Client: The target is a YdhG-like domain-containing protein from Gammaproteobacteria.

Target sequence: MTSKKFNSVEDYLSSLDSKQGNTLRDVIDVILKNFPDLDCKLSWNVPQICRGSDYVFGVSALKNHLALAPWSAKVVEDFKARLESEGYIVKKNLFQIPNDWKIDEKLLTDLVTARIAELD

Starting minibinder: NEEEEELEEKFEELFEKMMEKMKKRAKEKGMSEDEVKEIMISAMQQMFRIFEQTGSLEEAMRYLIKHAEDEDLIEVAKELL

This is the structural model for those sequences.
Amino acid sequence: MTSKKFNSVEDYLSSLDSKQGNTLRDVIDVILKNFPDLDCKLSWNVPQICRGSDYVFGVSALKNHLALAPWSAKVVEDFKARLESEGYIVKKNLFQIPNDWKIDEKLLTDLVTARIAELD
Amino acid sequence: NEEEEELEEKFEELFEKMMEKMKKRAKEKGMSEDEVKEIMISAMQQMFRIFEQTGSLEEAMRYLIKHAEDEDLIEVAKELL
Repeated sequence: MTSKKFNSVEDYLSSLDSKQGNTLRDVIDVILKNFPDLDCKLSWNVPQICRGSDYVFGVSALKNHLALAPWSAKVVEDFKARLESEGYIVKKNLFQIPNDWKIDEKLLTDLVTARIAELD
Repeated sequence: NEEEEELEEKFEELFEKMMEKMKKRAKEKGMSEDEVKEIMISAMQQMFRIFEQTGSLEEAMRYLIKHAEDEDLIEVAKELL
């Protein structure tokens, strides 16, 4: 979270280093393409993908990495072994990706599917 | 809708206070900004899910105090409770 308040998702993404902004834009685009009933809005000053009022998946830029946060410690725990075997650093509610991450569409789809299953 | 915006606004005000206190503690202890941001991302998601279920900032804060792993975060939550 930065000291600057952003006005929109695009305002946030445009404020980032180009690598970070492009990567997070690609993450958001892949998720919205595969889950057309979701929307992305700015909440807590960072992009949040939602199904109506339900939070599904958050993204944010850190100083040295990006954070992907599936809005569920349980989803993160269920994916922890897979994520760690692929070299990701995993925290309680998020995992880290590099600024120039090669988008793993299947991983994103699987994470979002798991979170949506909790909401259904 | 306007009711959901008002609810999130109250949560956001509390969360901003928590963030400011955490930044101060991190500076005193030499913690990185990234470390603090990650702690606060986790705290936000845990607290908001409880707040959404209960309508209570107090219950969200008590949940965080009971379940958080970071001692500075626990102390900040107690100060604001």

Consultant: Every structure and change in binding described here is predicted, not measured.

Client: Does the binder attach better with E to Q at position 12 and Q to W at position 46?

Consultant: No, it is predicted to attach far less well. Q12 still rests on target W44 but loses the salt bridge to target K5. W46 keeps a hydrogen bond to target N93 but leaves neighbouring K92. Either loss could matter, and the starting design remains the parent.

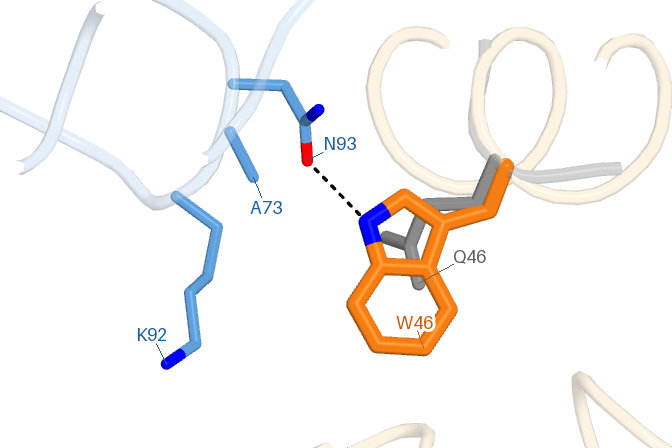
Q to W at position 46 beside target A73, K92 and N93, with the old side chain gray, the new orange and target residues blue. Only one of the repeated predictions is pictured each time, with dashes for its possible hydrogen bonds; a bond that most other predictions lack is treated as absent in the text.

Client: What verdict would you give E to I at position 4, L to Y at position 7 and F to H at position 15?

Consultant: Favourable; predicted binding goes up. I4 and Y7 make no lasting contact, while position 15 moves from target M1 to W44. Binder E12 gains a hydrogen bond to target W44's backbone, binder S42 one to target N93, and binder E38 a salt bridge to target K91, though some packing elsewhere is lost. No single mutation can take the credit; all three enter the new parent.

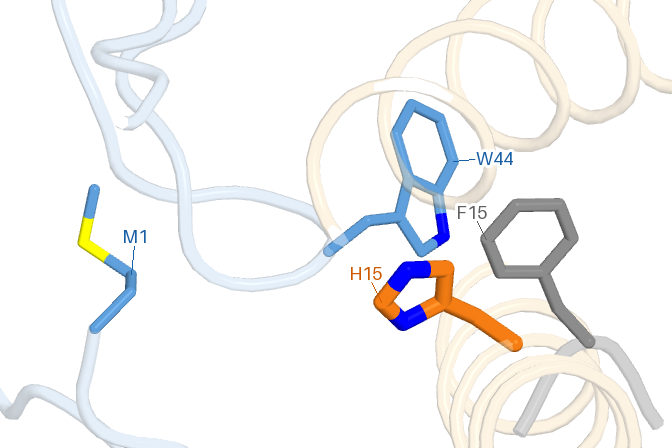
F to H at position 15, with target M1 and W44.

Client: Is I to M at position 41, F to W at position 48 and R to P at position 49 an upgrade?

Consultant: No, a predicted downgrade. M41 and W48 keep their predecessors' partners. P49 gives up arginine's packing and backbone hydrogen bond with target W71, and its salt bridge to target E118. Proline can also strain a helix, though its share of the decline is uncertain.

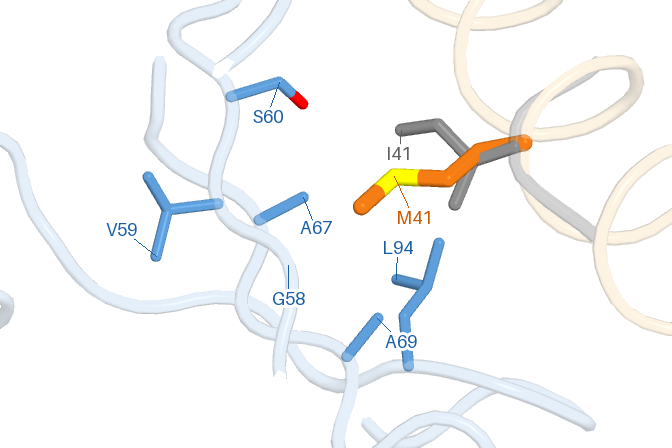
I to M at position 41, with target S60, A67 and L94.

Client: Judge H to Y at position 15 with R to P at position 49: does binding drop?

Consultant: No, in the prediction it holds steady, and the parent stays. Y15 lies against target W44 as histidine does, while P49 only grazes target W71. New contacts, including binder E12's salt bridge to target K5, may offset the missing arginine.

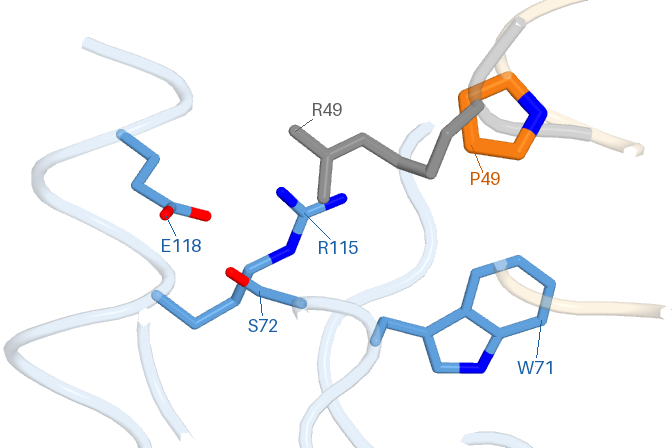
R to P at position 49, with target W71, R115 and E118.

Client: Verdict on N to F at position 1, K to V at position 23 and Q to R at position 46?

Consultant: Detrimental to predicted binding. F1 and V23 have little or no target contact. R46 loses the hydrogen bond to target N93 and puts a positive charge beside target K92, so repulsion is a plausible cause.

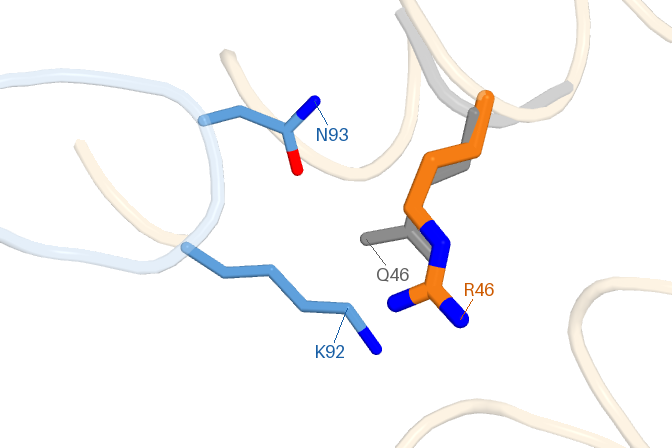
Q to R at position 46, with target K92 and N93.

Client: Does the binder attach better after E to Q at position 12 and R to M at position 49?

Consultant: No, modelled attachment is far weaker. Methionine cannot reproduce arginine's polar bonds to target W71 and E118. Q12 keeps its packing and hydrogen bond with target W44, so the contacts show no cost there, although losing the charge may matter.

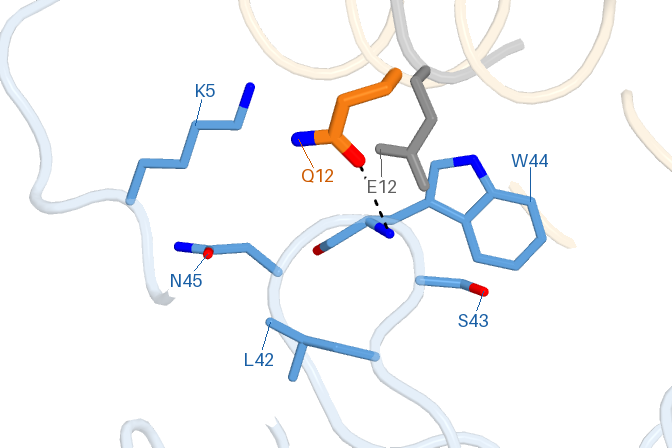
E to Q at position 12, with target K5 and W44.

Client: What is your verdict on F to V at position 11, D to Y at position 34 and Q to W at position 45?

Consultant: Unfavourable; predicted binding falls sharply, and the binder cannot be placed reliably. In the parent, F11 brushes target W44, D34 hydrogen bonds to target K63 and N64, and Q45 to target W71's backbone. Bulky rings may fit those polar sites poorly.

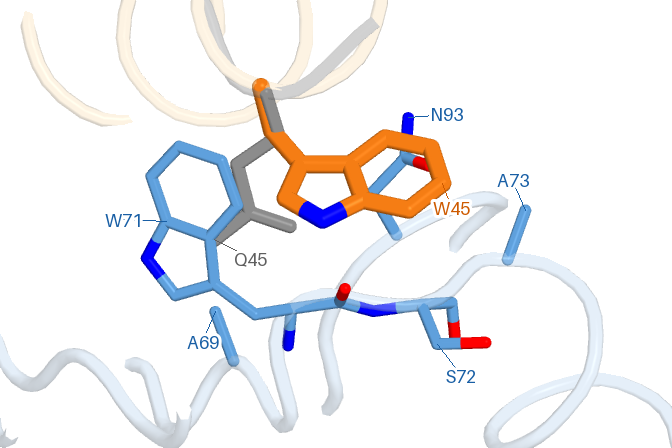
Q to W at position 45, with target W71, S72 and N93.

Client: Is K to F at position 23 with E to D at position 38 an upgrade?

Consultant: No, it's a computed downgrade. Position 23 stays off the interface. D38 retains hydrogen bonds to target H65 and Q96 but loses the salt bridge to target K91 and packing against target L62. The charge is unchanged, which suggests that glutamate's reach matters.

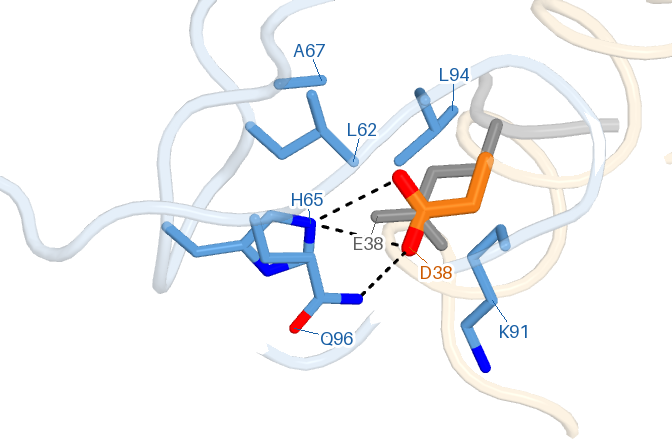
E to D at position 38, with target L62, H65, K91 and Q96.

Client: Judge E to M at position 8, E to M at position 12 and I to Q at position 41: does binding drop?

Consultant: Yes, predicted binding drops steeply, and the binder sits differently. Position 8 loses its salt bridge to target K41, position 12 leaves target W44 for A69, W71 and N93, and position 41 leaves target L94. The original acids and hydrophobic isoleucine probably help set the orientation.

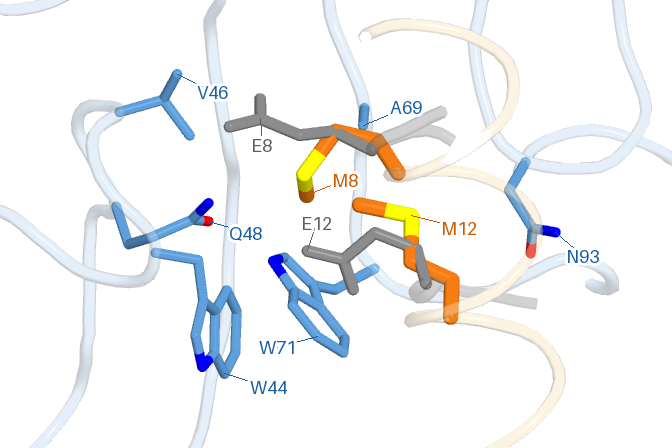
E to M at positions 8 and 12, with the old binder laid onto the new pose, near target W44, V46 and W71.

Client: Verdict on E to L at position 38 and R to P at position 49?

Consultant: Detrimental, by prediction. L38 preserves packing against target L62 and L94 but cannot make glutamate's polar bonds to target H65, K91 and Q96. P49 again sheds arginine's bonds. Since another design tolerates that proline, suspicion leans toward L38.

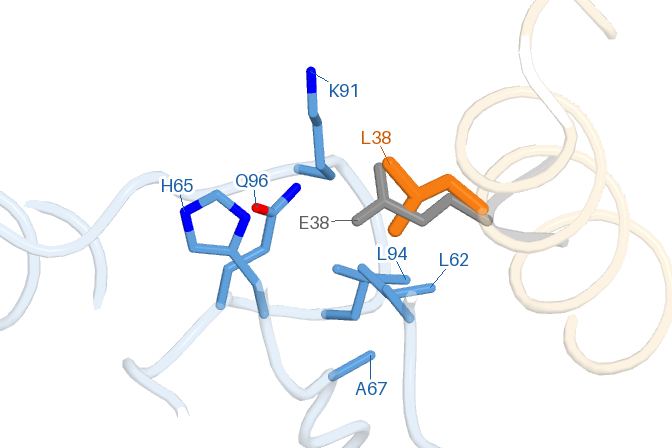
E to L at position 38, with target L62, H65, K91, L94 and Q96.

Client: Does the binder attach better with F to Q at position 11 and E to M at position 33?

Consultant: No, predicted attachment is about as before, so neither is kept. Q11 settles against target W44, which phenylalanine only brushes in the parent, and M33 loses a marginal contact with target M1. Both positions seem to allow some variation.

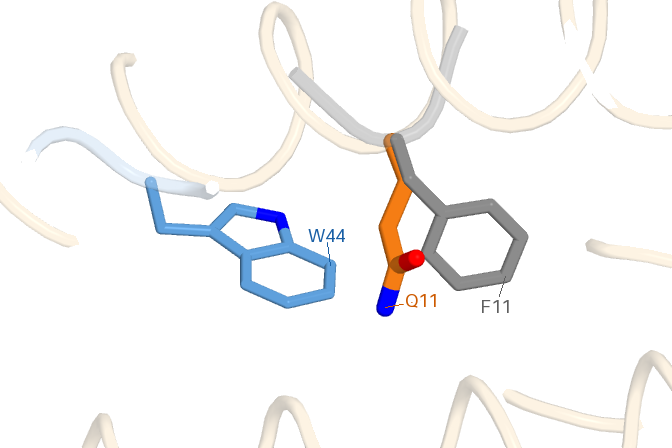
F to Q at position 11, with target W44.

Client: What verdict would you give N to Y at position 1 and E to R at position 12?

Consultant: Unfavourable; computed binding goes down. Position 1 remains uninvolved. R12 still touches target W44 but loses the backbone hydrogen bond, while binder H15 leaves that tryptophan and binder E8 loses its bridge to target K41. Reversing the charge may unsettle the whole patch.

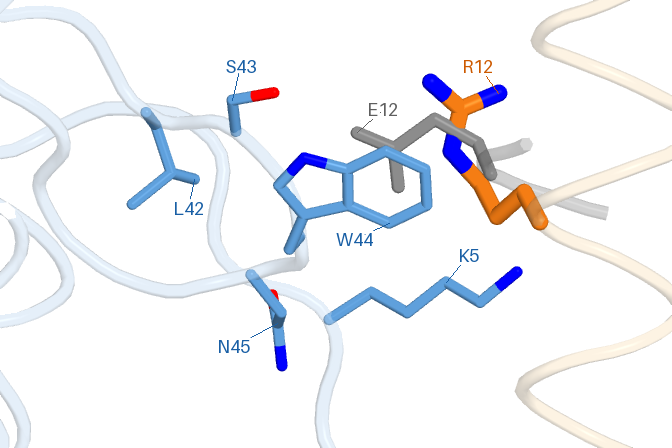
E to R at position 12, with target K5 and W44.

Client: Is N to Q at position 1, H to R at position 15 and R to G at position 49 an upgrade?

Consultant: No, an expected downgrade. Q1 makes no stable contact, and R15 stays on target W44. G49 has no side chain to reach target W71 or E118 and may loosen the helix, though its effect isn't isolated.

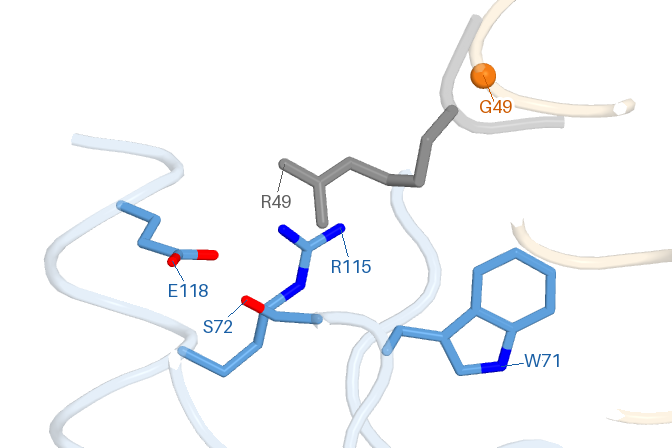
R to G at position 49, with target W71 and E118.

Client: Judge S to N at position 42, M to V at position 44 and Q to L at position 45: does binding drop?

Consultant: Yes, predicted binding drops heavily, with no dependable bound arrangement. The parent's S42 hydrogen bonds to target N93, its M44 rests on target W44, and its Q45 bonds to target W71's backbone. Leucine's side chain cannot hydrogen bond, but any of these mutations could contribute.

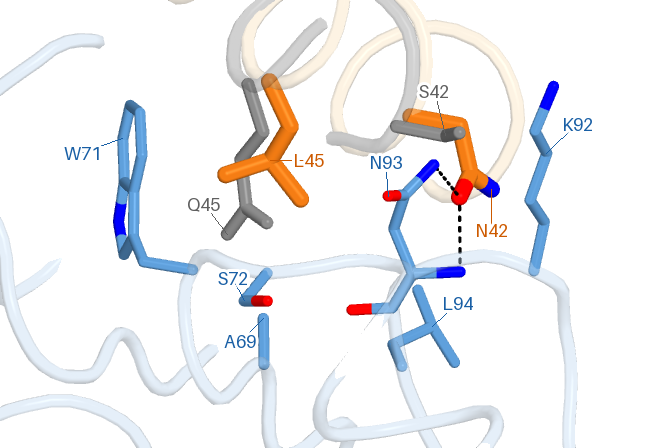
Q to L at position 45 and S to N at position 42, with target W71 and N93.

Client: Verdict on H to F at position 15 and Q to G at position 45?

Consultant: Strongly detrimental in the prediction, leaving the binder's placement uncertain. Phenylalanine replaces the histidine lying on target W44, but the starting design has it too. The likelier cause is therefore glycine, which removes the side chain that engages target W71.

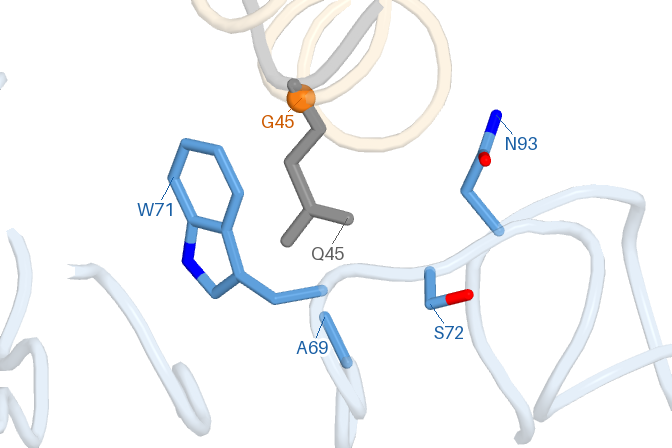
Q to G at position 45, with target A69, W71 and N93.

Client: Does the binder attach better after F to L at position 11 and E to V at position 12?

Consultant: No, it is expected to attach much less well. Both new side chains touch target W44, but V12 loses the backbone hydrogen bond, and binder R49 stops packing against target W71. Hydrophobic contact at position 12 seems a poor substitute for glutamate.

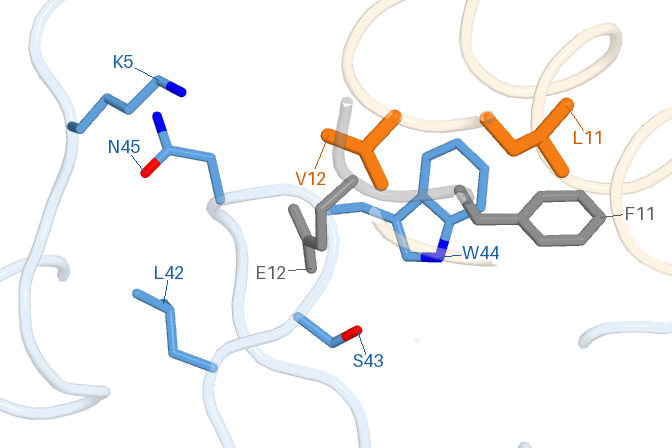
E to V at position 12 and F to L at position 11, with target K5 and W44.

Client: Your verdict on K to L at position 23, E to L at position 38 and I to M at position 41?

Consultant: Unfavourable; modelled binding goes down. L23 has no lasting contact. M41 extends beyond target L94 to G58, V59, S60 and A67, while L38 again forfeits glutamate's polar bonds. The added packing apparently fails to compensate.

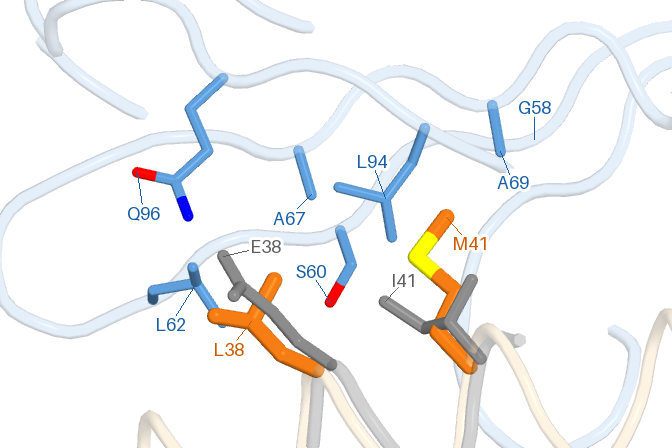
E to L at position 38 and I to M at position 41, with target S60, L62, L94 and Q96.

Client: Is E to W at position 16 with D to V at position 34 an upgrade?

Consultant: No, a large predicted downgrade, without a trustworthy placement. The parent's E16 forms a salt bridge with target K5, and its D34 hydrogen bonds to the target loop at K63 and N64. Hydrophobic replacements probably fill neither role, though their effects can't be separated.

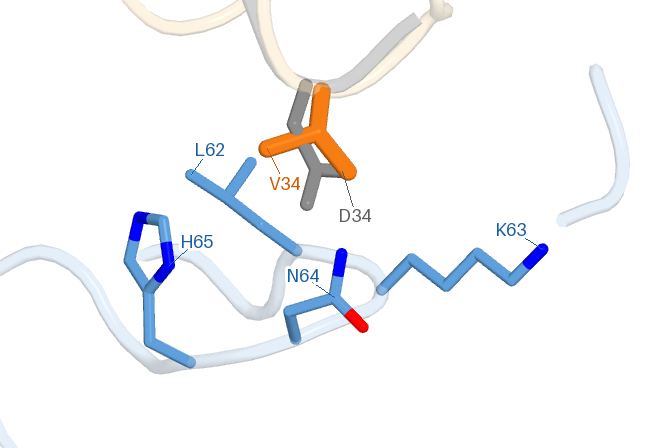
D to V at position 34, laid onto the parent's pose, with target L62, K63, N64 and H65.

Client: Judge Q to E at position 46 with F to W at position 48: does binding drop?

Consultant: No, predicted binding climbs, and both mutations are kept. E46 retains the hydrogen bond to target N93 and adds a salt bridge to target K92. W48 offers a larger ring to the same target residues, W44, Y55 and W71. Charge pairing would also fit the decline in the design carrying R46, but neither mutation is tested alone.

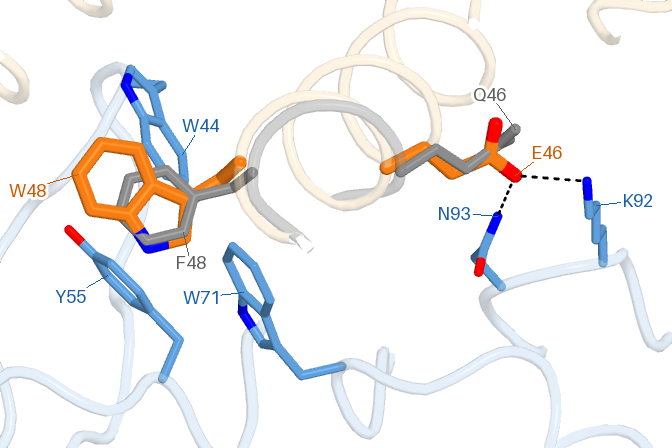
F to W at position 48 and Q to E at position 46, with target W44, Y55, W71, K92 and N93.

Client: Which design is best overall?

Consultant: That one, with far better predicted binding than the start. It carries I4, Y7, H15, E46 and W48.

Final sequence: NEEIEEYEEKFEELHEKMMEKMKKRAKEKGMSEDEVKEIMISAMQEMWRIFEQTGSLEEAMRYLIKHAEDEDLIEVAKELL

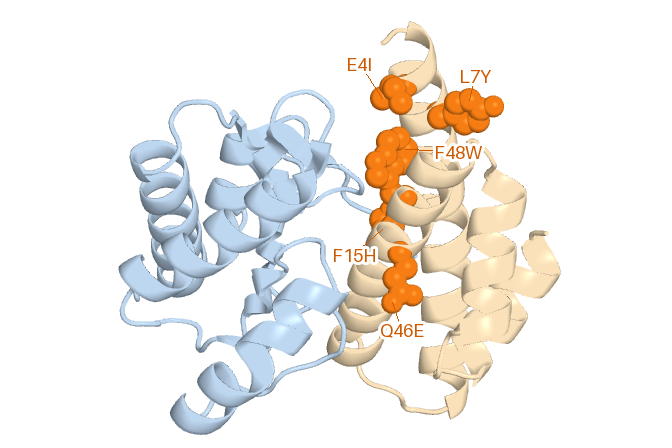
The final complex, with the target pale blue, the binder pale orange and side chains that differ from the start as orange spheres.

Client: What does this target want from a binder?

Consultant: The predictions favour ring packing surrounded by well-placed polar groups. On the binder's first helix, H15 and E12 engage target W44, while E8 and E16 pair with target K41 and K5. On the second, binder W48 meets target W44, Y55 and W71, and hydrophobic I41 covers target L94.

They also favour binder D34 for the target's K63 and N64 backbone, a full-length glutamate at 38 for target L62, H65 and Q96, glutamine at 45 against target W71, and an acid at 46 beside target K92. Arginine at 49 is generally preferred, though one design holds level without it.

Because the mutations come in groups, each preference is an inference. The predictions argue most strongly against replacing binder E12, D34 or Q45, and also against a shorter or nonpolar residue at 38 and a positive charge at 46.